# Mutants of a minibinder against lumazine synthase

A tryptophan, the largest residue of the site, lay on a mostly helical surface of 6,7-dimethyl-8-ribityllumazine synthase, an enzyme of riboflavin biosynthesis. A 70-residue minibinder was mutated against this surface. All structures and changes in binding were predicted computationally, and none was confirmed by measurement.

Target: MAGTEYTLPRATFGDPVKILIVVAPFYRDIADMLIAGATAEIEASGGTHEIVEVPGALEIPTAIGMADRMAKFDGYVALGCVIRGETTHYDTVCNDSSRGITLLGLQGTLVGNGILTVENRDQAVARADPTQMNKGAGAAAAALHLVALGRKWGGRRKGVGFLPEPDTTPSDHDKDAPKA

Starting binder: SDEEEDEELAMMIIILLQALRDLRRAGDDSPEAREEMRELEQMIREAIAKLKDPELRRVAARELRRILSQ

The two are predicted to dock like this:
Amino acid sequence: MAGTEYTLPRATFGDPVKILIVVAPFYRDIADMLIAGATAEIEASGGTHEIVEVPGALEIPTAIGMADRMAKFDGYVALGCVIRGETTHYDTVCNDSSRGITLLGLQGTLVGNGILTVENRDQAVARADPTQMNKGAGAAAAALHLVALGRKWGGRRKGVGFLPEPDTTPSDHDKDAPKA
Amino acid sequence: SDEEEDEELAMMIIILLQALRDLRRAGDDSPEAREEMRELEQMIREAIAKLKDPELRRVAARELRRILSQ
């Protein structure tokens, strides 16, 4: 049953969602493709967005942390591209940017990670291209799903859940029935 | 790999911490809510214990403590 072949349904929201995209546009064409995918996904969910550029992948977690302290955004999308052999200290950049994003998440900052870490440019294009793997949309979808999960669980509160999120039609999978 | 395993654990911990935080903020004192909070807390502690990166463990444990002290 557990297939990663499924695409999760697009998140939908009762209240508006505002997403900050933080992009390291070192490779401008790759960044543009990632942004196109991410913005399309956010708009398809009914959300809005702003975009901030930073010099490199290492600056992304700090920028997100600064923005999250403003309490202006519901979630974040990190976009960038690191190519082995073209980025000095490739492993450090990849590990430190990913670790920074993970630490933010553990502290409650909701981030979809779309920083591409690849061996060459052809791989980057294939992942970024909205007509191919479209990883920018994937990162946006991840951020939106985290926001939606938080709102769903918050809606279980006695005083807030006067209209709990409606179950999508009950399927024949009644084994986990309690949606409440 | 250890790094991939930690990444998956961290995502689960992030989700569970958000759920616990939101459930506590709701202030629901029902037996059902208290049971759910106990289950979430236990799941979080078990997942934190499995993290191999000590900094991830420390940050996650600190956040759990902050939530529980609110």
């Amino acid at each position: 049953m557990a297939g990663t072949e499924y695409t999760l349904p697009r998140a939908t929201f009762g209240d508006p969602v505002k997403i900050l995209i933080v992009v390291a546009p070192f490779y401008r064409d790759i960044a543009d493709m990632l942004i196109a995918g991410a913005t399309a996904e956010i708009e398809a969910s009914g959300g809005t967005h702003e975009i901030v550029e930073v010099p490199g992948a290492l600056e992304i977690p700090t920028a997100i942390g600064m923005a999250d302290r403003m309490a202006k955004f519901d979630g974040y999308v990190a976009l960038g591209c690191v190519i082995r052999g073209e980025t000095t200290h490739y492993d450090t950049v990849c590990n430190d940017s990913s670790r920074g994003i993970t630490l933010l998440g553990l502290q409650g900052t909701l981030v979809g990670n779309g920083i591409l870490t690849v061996e060459n440019r052809d791989q980057a294009v294939a992942r970024a291209d909205p007509t191919q793997m479209n990883k920018g949309a994937g990162a946006a979808a991840a951020a939106l799903h985290l926001v939606a999960l938080g709102r769903k669980w918050g809606g279980r509160r006695k005083g807030v859940g006067f209209l709990p999120e409606p179950d999508t039609t009950p399927s024949d999978h009644d084994k986990d029935a309690p949606k409440a | 790999s250890d790094e991939e395993e930690d990444e998956e654990l961290a995502m689960m911990i992030i989700i569970l911490l958000q759920a616990l935080r939101d459930l506590r903020r709701a202030g629901d004192d029902s037996p059902e809510a208290r049971e759910e909070m106990r289950e979430l807390e236990q799941m979080i502690r078990e997942a934190i214990a499995k993290l191999k990166d000590p900094e991830l463990r420390r940050v996650a444990a600190r956040e759990l403590r902050r939530i529980l002290s609110q």

Binder helix 1 lay against target G105, L106, L146, L149, W153 and G154, while helix 3 and the preceding loop met R99, T102, L103, L106 and Q107. Mutations always refer to the binder. Each mutant was made from, and compared with, the best design so far.

## R25W+L56V

R25, in helix 1, had no stable target contact, whereas L56, in helix 3, rested against target T102, L103 and L106. Predicted binding suffered, and the mutant could not be placed reliably. Valine may have been too short for this patch, although neither mutation was tested alone.

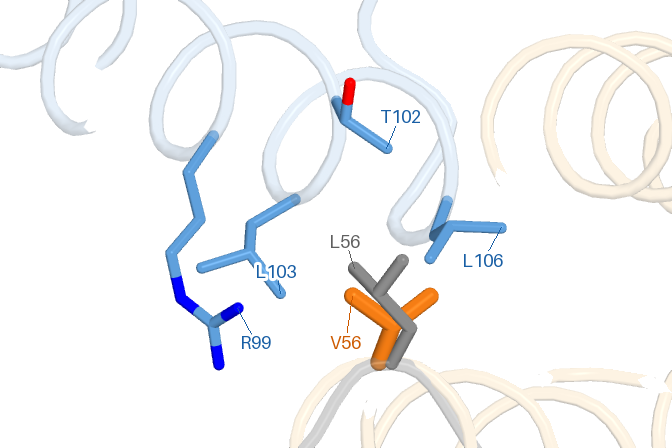
L56V overlaid on the earlier pose near target R99, T102, L103 and L106, with the old side chain gray, the new one orange and target residues blue. Dashes in these pictures mark polar contacts in a single prediction; the text follows the consensus of the predictions, so the two can differ.

## I15V

I15, in helix 1, contacted target L146, L149 and W153. The mutant was predicted to bind about equally well. In a shifted pose, valine retained L149 and W153, suggesting that the L146 contact was dispensable.

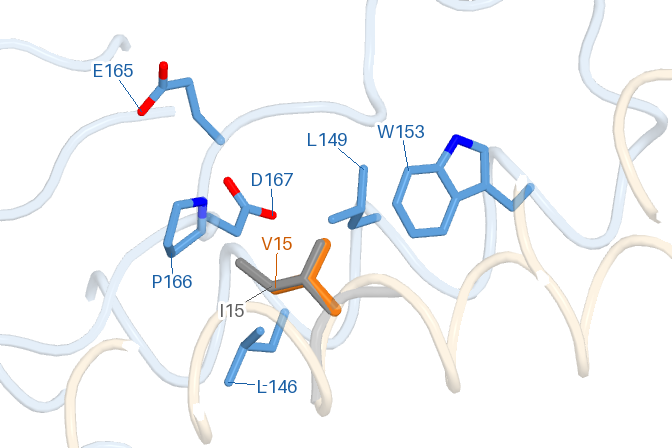
I15V near target L146, L149 and W153, with the old binder overlaid on the new pose.

## A10F+L56T

A10, in helix 1, grazed target T102 and L106, both of which L56 also contacted. The pair was predicted to leave a poorer binder, with no dependable pose. Phenylalanine may have crowded the interface, or the small, polar threonine may have covered the target leucines poorly.

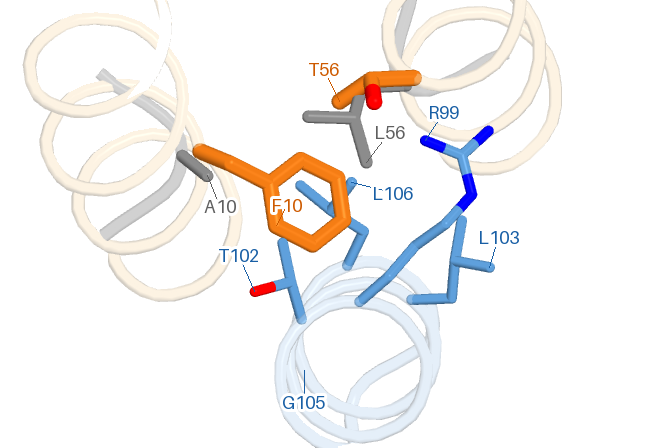
A10F+L56T overlaid on the earlier pose near target T102, L103 and L106.

## A10V+A19E

A10 lightly touched target T102 and L106, and A19, farther along helix 1, lay against W153. Computed binding declined, and the binding mode was uncertain. Valine is less suited to a helix than alanine, and glutamate may have put an unfavorable charge beside the ring, but these effects were not separated.

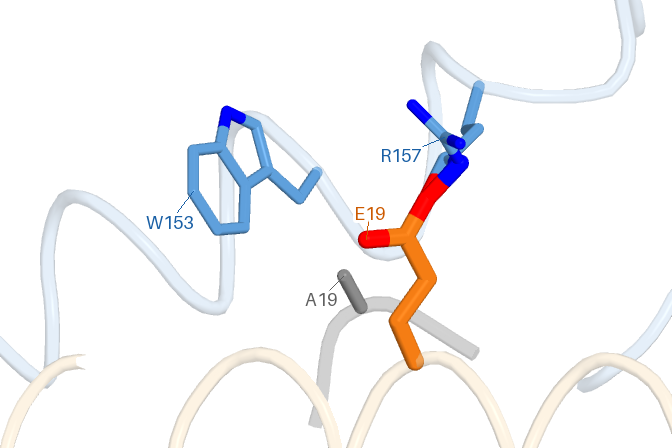
A19E near target W153 and R157.

## I15A

This mutation removed most of the side chain that met target L146, L149 and W153. The mutant was predicted to be about as effective a binder, although its placement was unreliable. With that reservation, the result agreed with I15V in suggesting that bulk here mattered little.

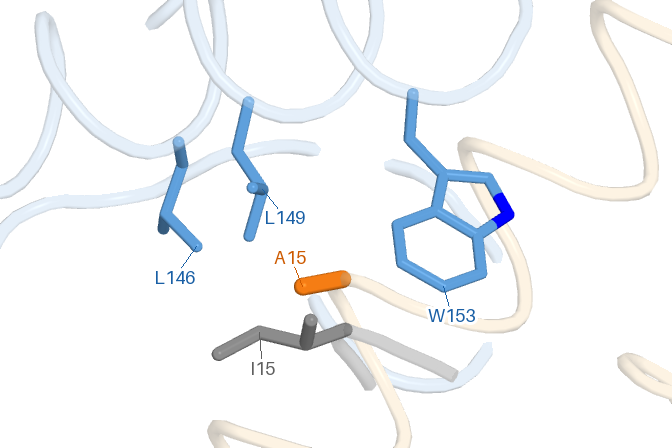
I15A near target L146, L149 and W153.

## V59N

V59, in helix 3, sat against target L103 and Q107. Its replacement was predicted to make a poorer binder, and no convincing pose emerged. A polar amide was probably a poor substitute for valine's hydrocarbon beside L103.

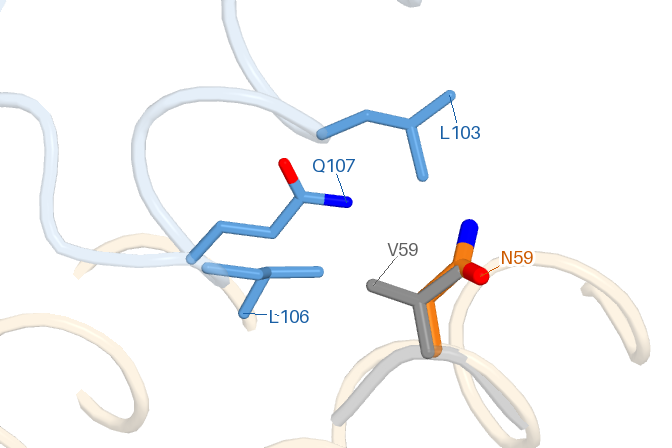
V59N overlaid on the earlier pose near target L103, L106 and Q107.

## I14L+D53P

I14, in helix 1, covered target G105 and L106, and loop residue D53 formed a salt bridge with target R99. Predicted binding fell, and the complex was poorly defined. Proline could not supply the salt bridge, and leucine's different branching may have fitted less well over G105; either could have been responsible.

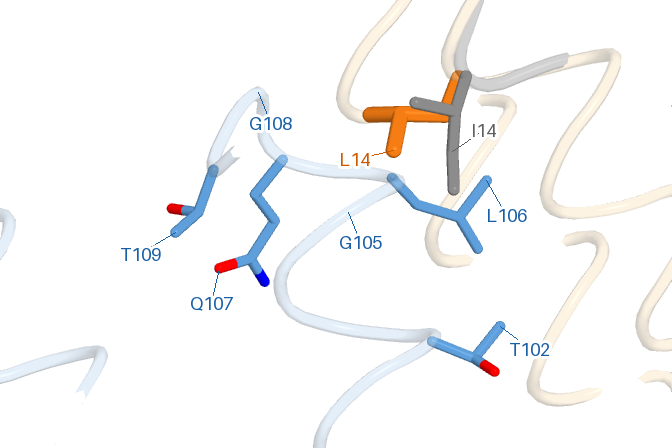
I14L overlaid on the earlier pose near target G105 and L106.

## A26R

A26, in helix 1, made no consistent target contact. The mutant was predicted to bind about as well as the best design so far. As the binder moved, arginine brushed target W153 and I15 lost contact with that ring, possibly offsetting any gain.

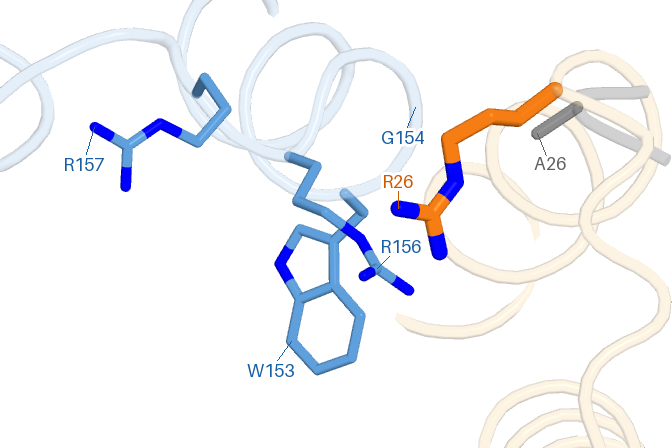
A26R near target W153, G154, R156 and R157.

## L17I

L17, in helix 1, made only glancing contact with target L106. The mutation was predicted to yield a poorer binder, with no trustworthy pose. So light a contact did not explain the result, though branching nearer the backbone may have disturbed the binder's own packing.

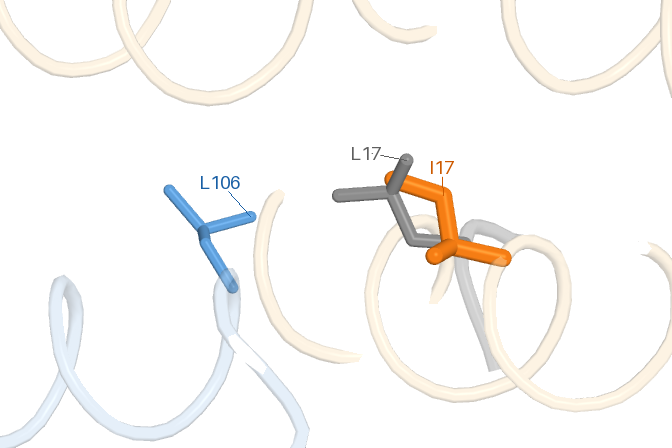
L17I near target L106.

## A19K

A19 presented a methyl group to target W153. Predicted binding improved, and this mutant became the best design so far. Lysine kept the contact, and the binder repositioned so that Q18 and D22 also met W153 and Q18 hydrogen-bonded to the backbone of target L146. Lysine's long, flexible chain and positive charge can both suit an aromatic face, but the gain may also have come from these neighbors.

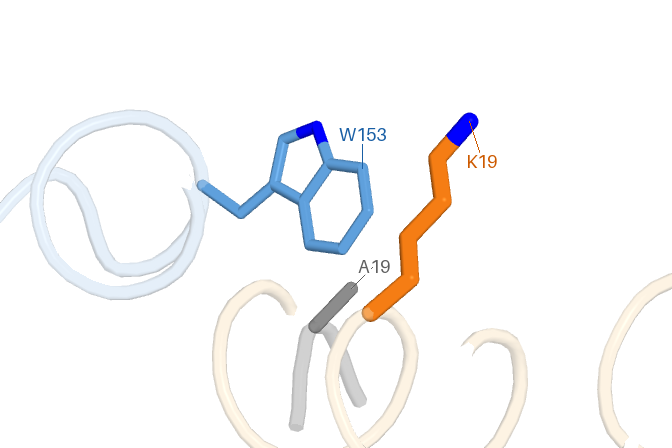
A19K beside target W153.

## D22F

D22, in helix 1, now lay against target W153 and G154. The mutant was an about equally effective binder in the prediction. Phenylalanine touched the same residues, but the binder shifted and the hydrogen bond from Q18 to target L146 disappeared. The aromatic ring apparently offered no net advantage.

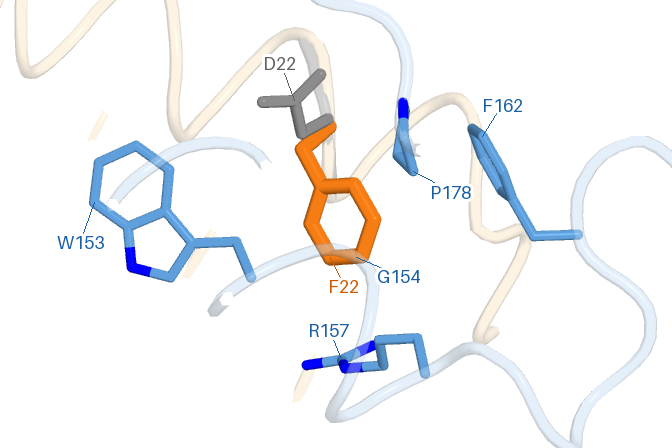
D22F near target W153, G154 and R157, with the old binder overlaid on the new pose.

## A60L

A60, in helix 3, abutted target L106. The mutation was predicted to leave a far poorer binder, which could not be positioned with confidence. The helix probably approached L106 too closely to admit leucine.

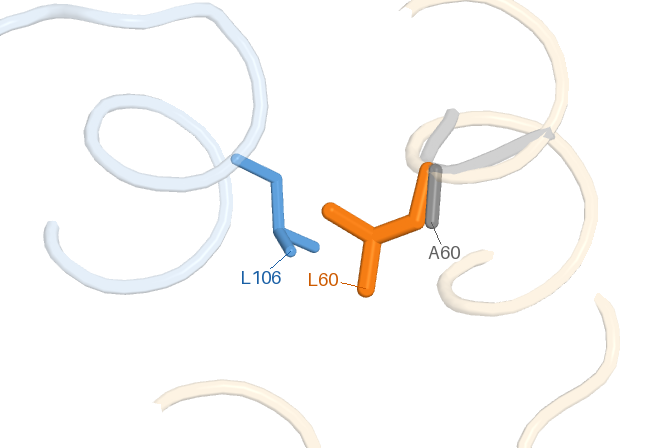
A60L overlaid on the earlier pose beside target L106.

## E3A

E3, near the start of helix 1, skimmed target N95. Predicted binding was essentially unaffected. Alanine made no lasting contact, and a change in pose broke the hydrogen bond from Q18 to target L146. Neither interaction appeared essential.

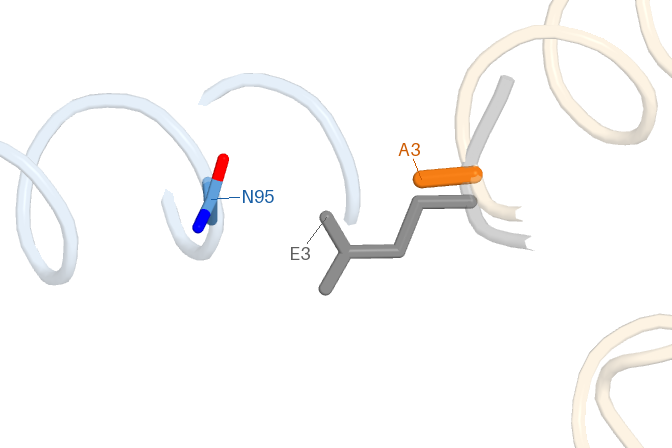
E3A near target N95.

## D22G+R62A

D22 contacted target W153 and G154, while R62, in helix 3, just reached Q107. The mutant was predicted to be a far stronger binder and was carried forward. In the altered pose, glycine only grazed W153 and G154, and alanine had no regular target contact. The contacts did not explain the gain. Removing two charged side chains may have eased the approach of the helices, but neither mutation could be credited alone.

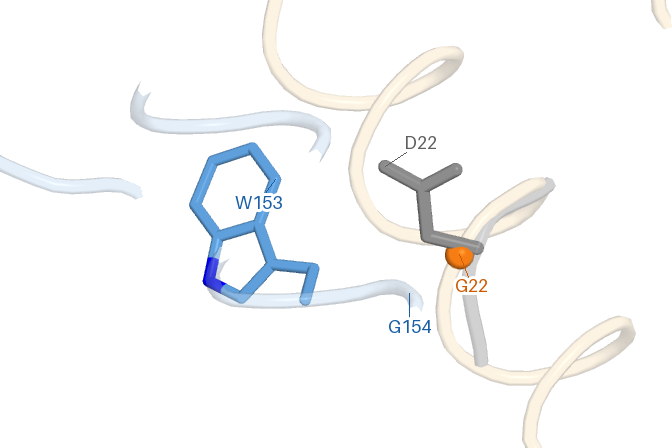
D22G near target W153 and G154, with the old binder overlaid on the new pose.

## K19W

K19 lay along target W153. Its replacement was predicted to make a far poorer binder. Tryptophan retained W153 and added target L163, but the pose changed. The rigid ring may have displaced the helix from a fit that flexible lysine allowed, despite the added contact.

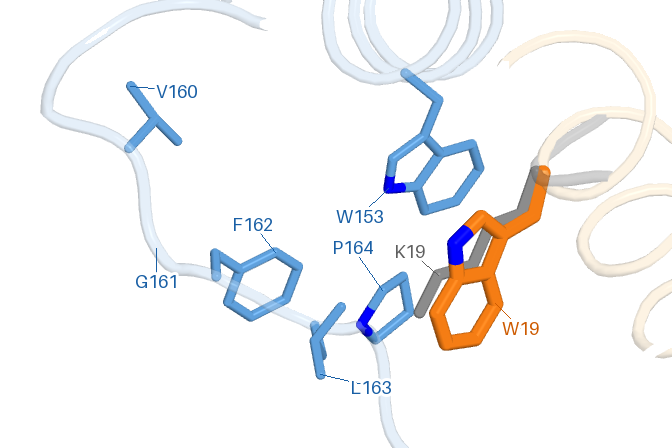
K19W near target W153, F162 and L163.

## Q18L

Q18, in helix 1, contacted target L110, G150 and W153 and hydrogen-bonded to the backbone of L146. Computed binding improved, making this mutant the best design so far. Leucine gave up the hydrogen bond, kept the other contacts and gained target L149. This largely nonpolar pocket probably suited a hydrocarbon better than an amide, which must shed water to be buried.

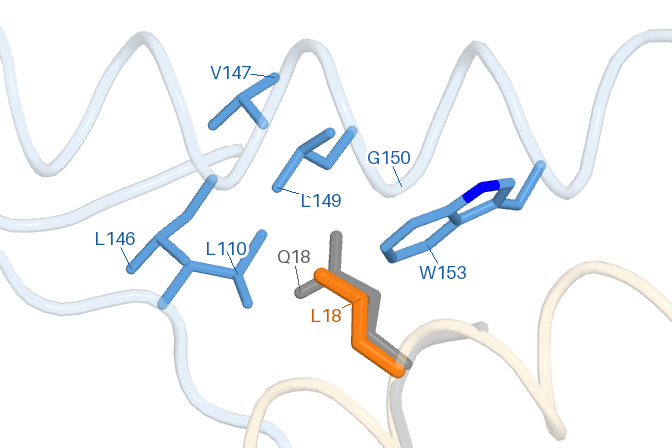
Q18L among target L110, L146, L149, G150 and W153.

## E63N

E63, in helix 3, rested against target L106 and Q107. The mutant was predicted to bind about equally well and was not retained. Asparagine kept both contacts and hydrogen-bonded to the L106 backbone; binder A10 and V59 also settled against L106, and L18 reached target L146. These additions brought no evident benefit, perhaps because they replaced comparable interactions with water.

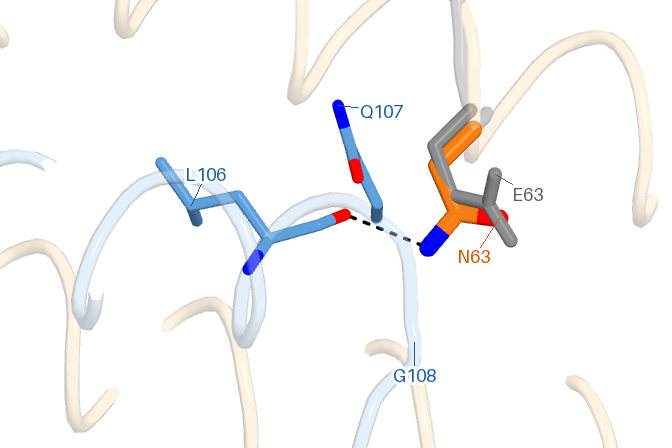
E63N near target L106, Q107 and G108.

## Final design

The best design overall carried Q18L+A19K+D22G+R62A. It was predicted to bind far better than the starting design, and its interface was modelled with confidence.

Final binder: SDEEEDEELAMMIIILLLKLRGLRRAGDDSPEAREEMRELEQMIREAIAKLKDPELRRVAAAELRRILSQ

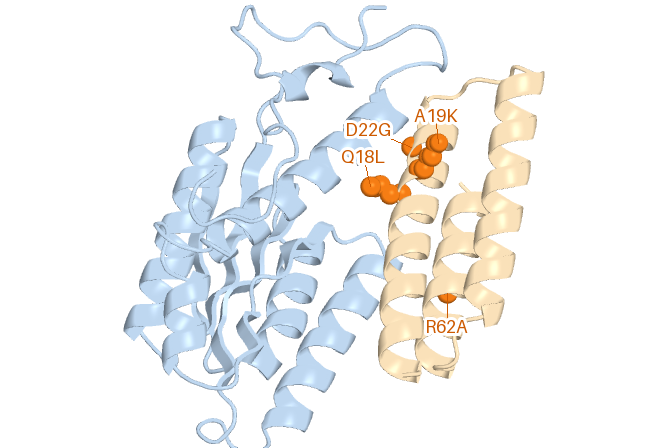
The final complex, with the target pale blue, the binder pale orange and side chains that differ from the start as orange spheres.

## What the target wanted from a binder

The predictions favored nonpolar coverage of two patches. Around target L103, G105 and L106, the binder supplied I13, I14, L56, V59 and A60. Position 59 favored a hydrophobic side chain and position 60 a small one, while nearby position 17 preferred leucine to isoleucine. The case for keeping I14 and L56 rested only on paired mutations.

Around target W153, the predictions favored leucine at binder position 18, reaching toward L110, L149 and G150, and flexible lysine at 19. Glycine at 22 and alanine at 62 were favored as a pair, whereas position 15 appeared to tolerate smaller residues. At the polar rim, binder D53 and E55 formed salt bridges with target R99, and E7 hydrogen-bonded to S98, although none of these was tested alone.

The changes to avoid were added bulk at position 60, tryptophan at 19 and a polar amide at 59. Extra contacts or hydrogen bonds did not by themselves improve predicted binding.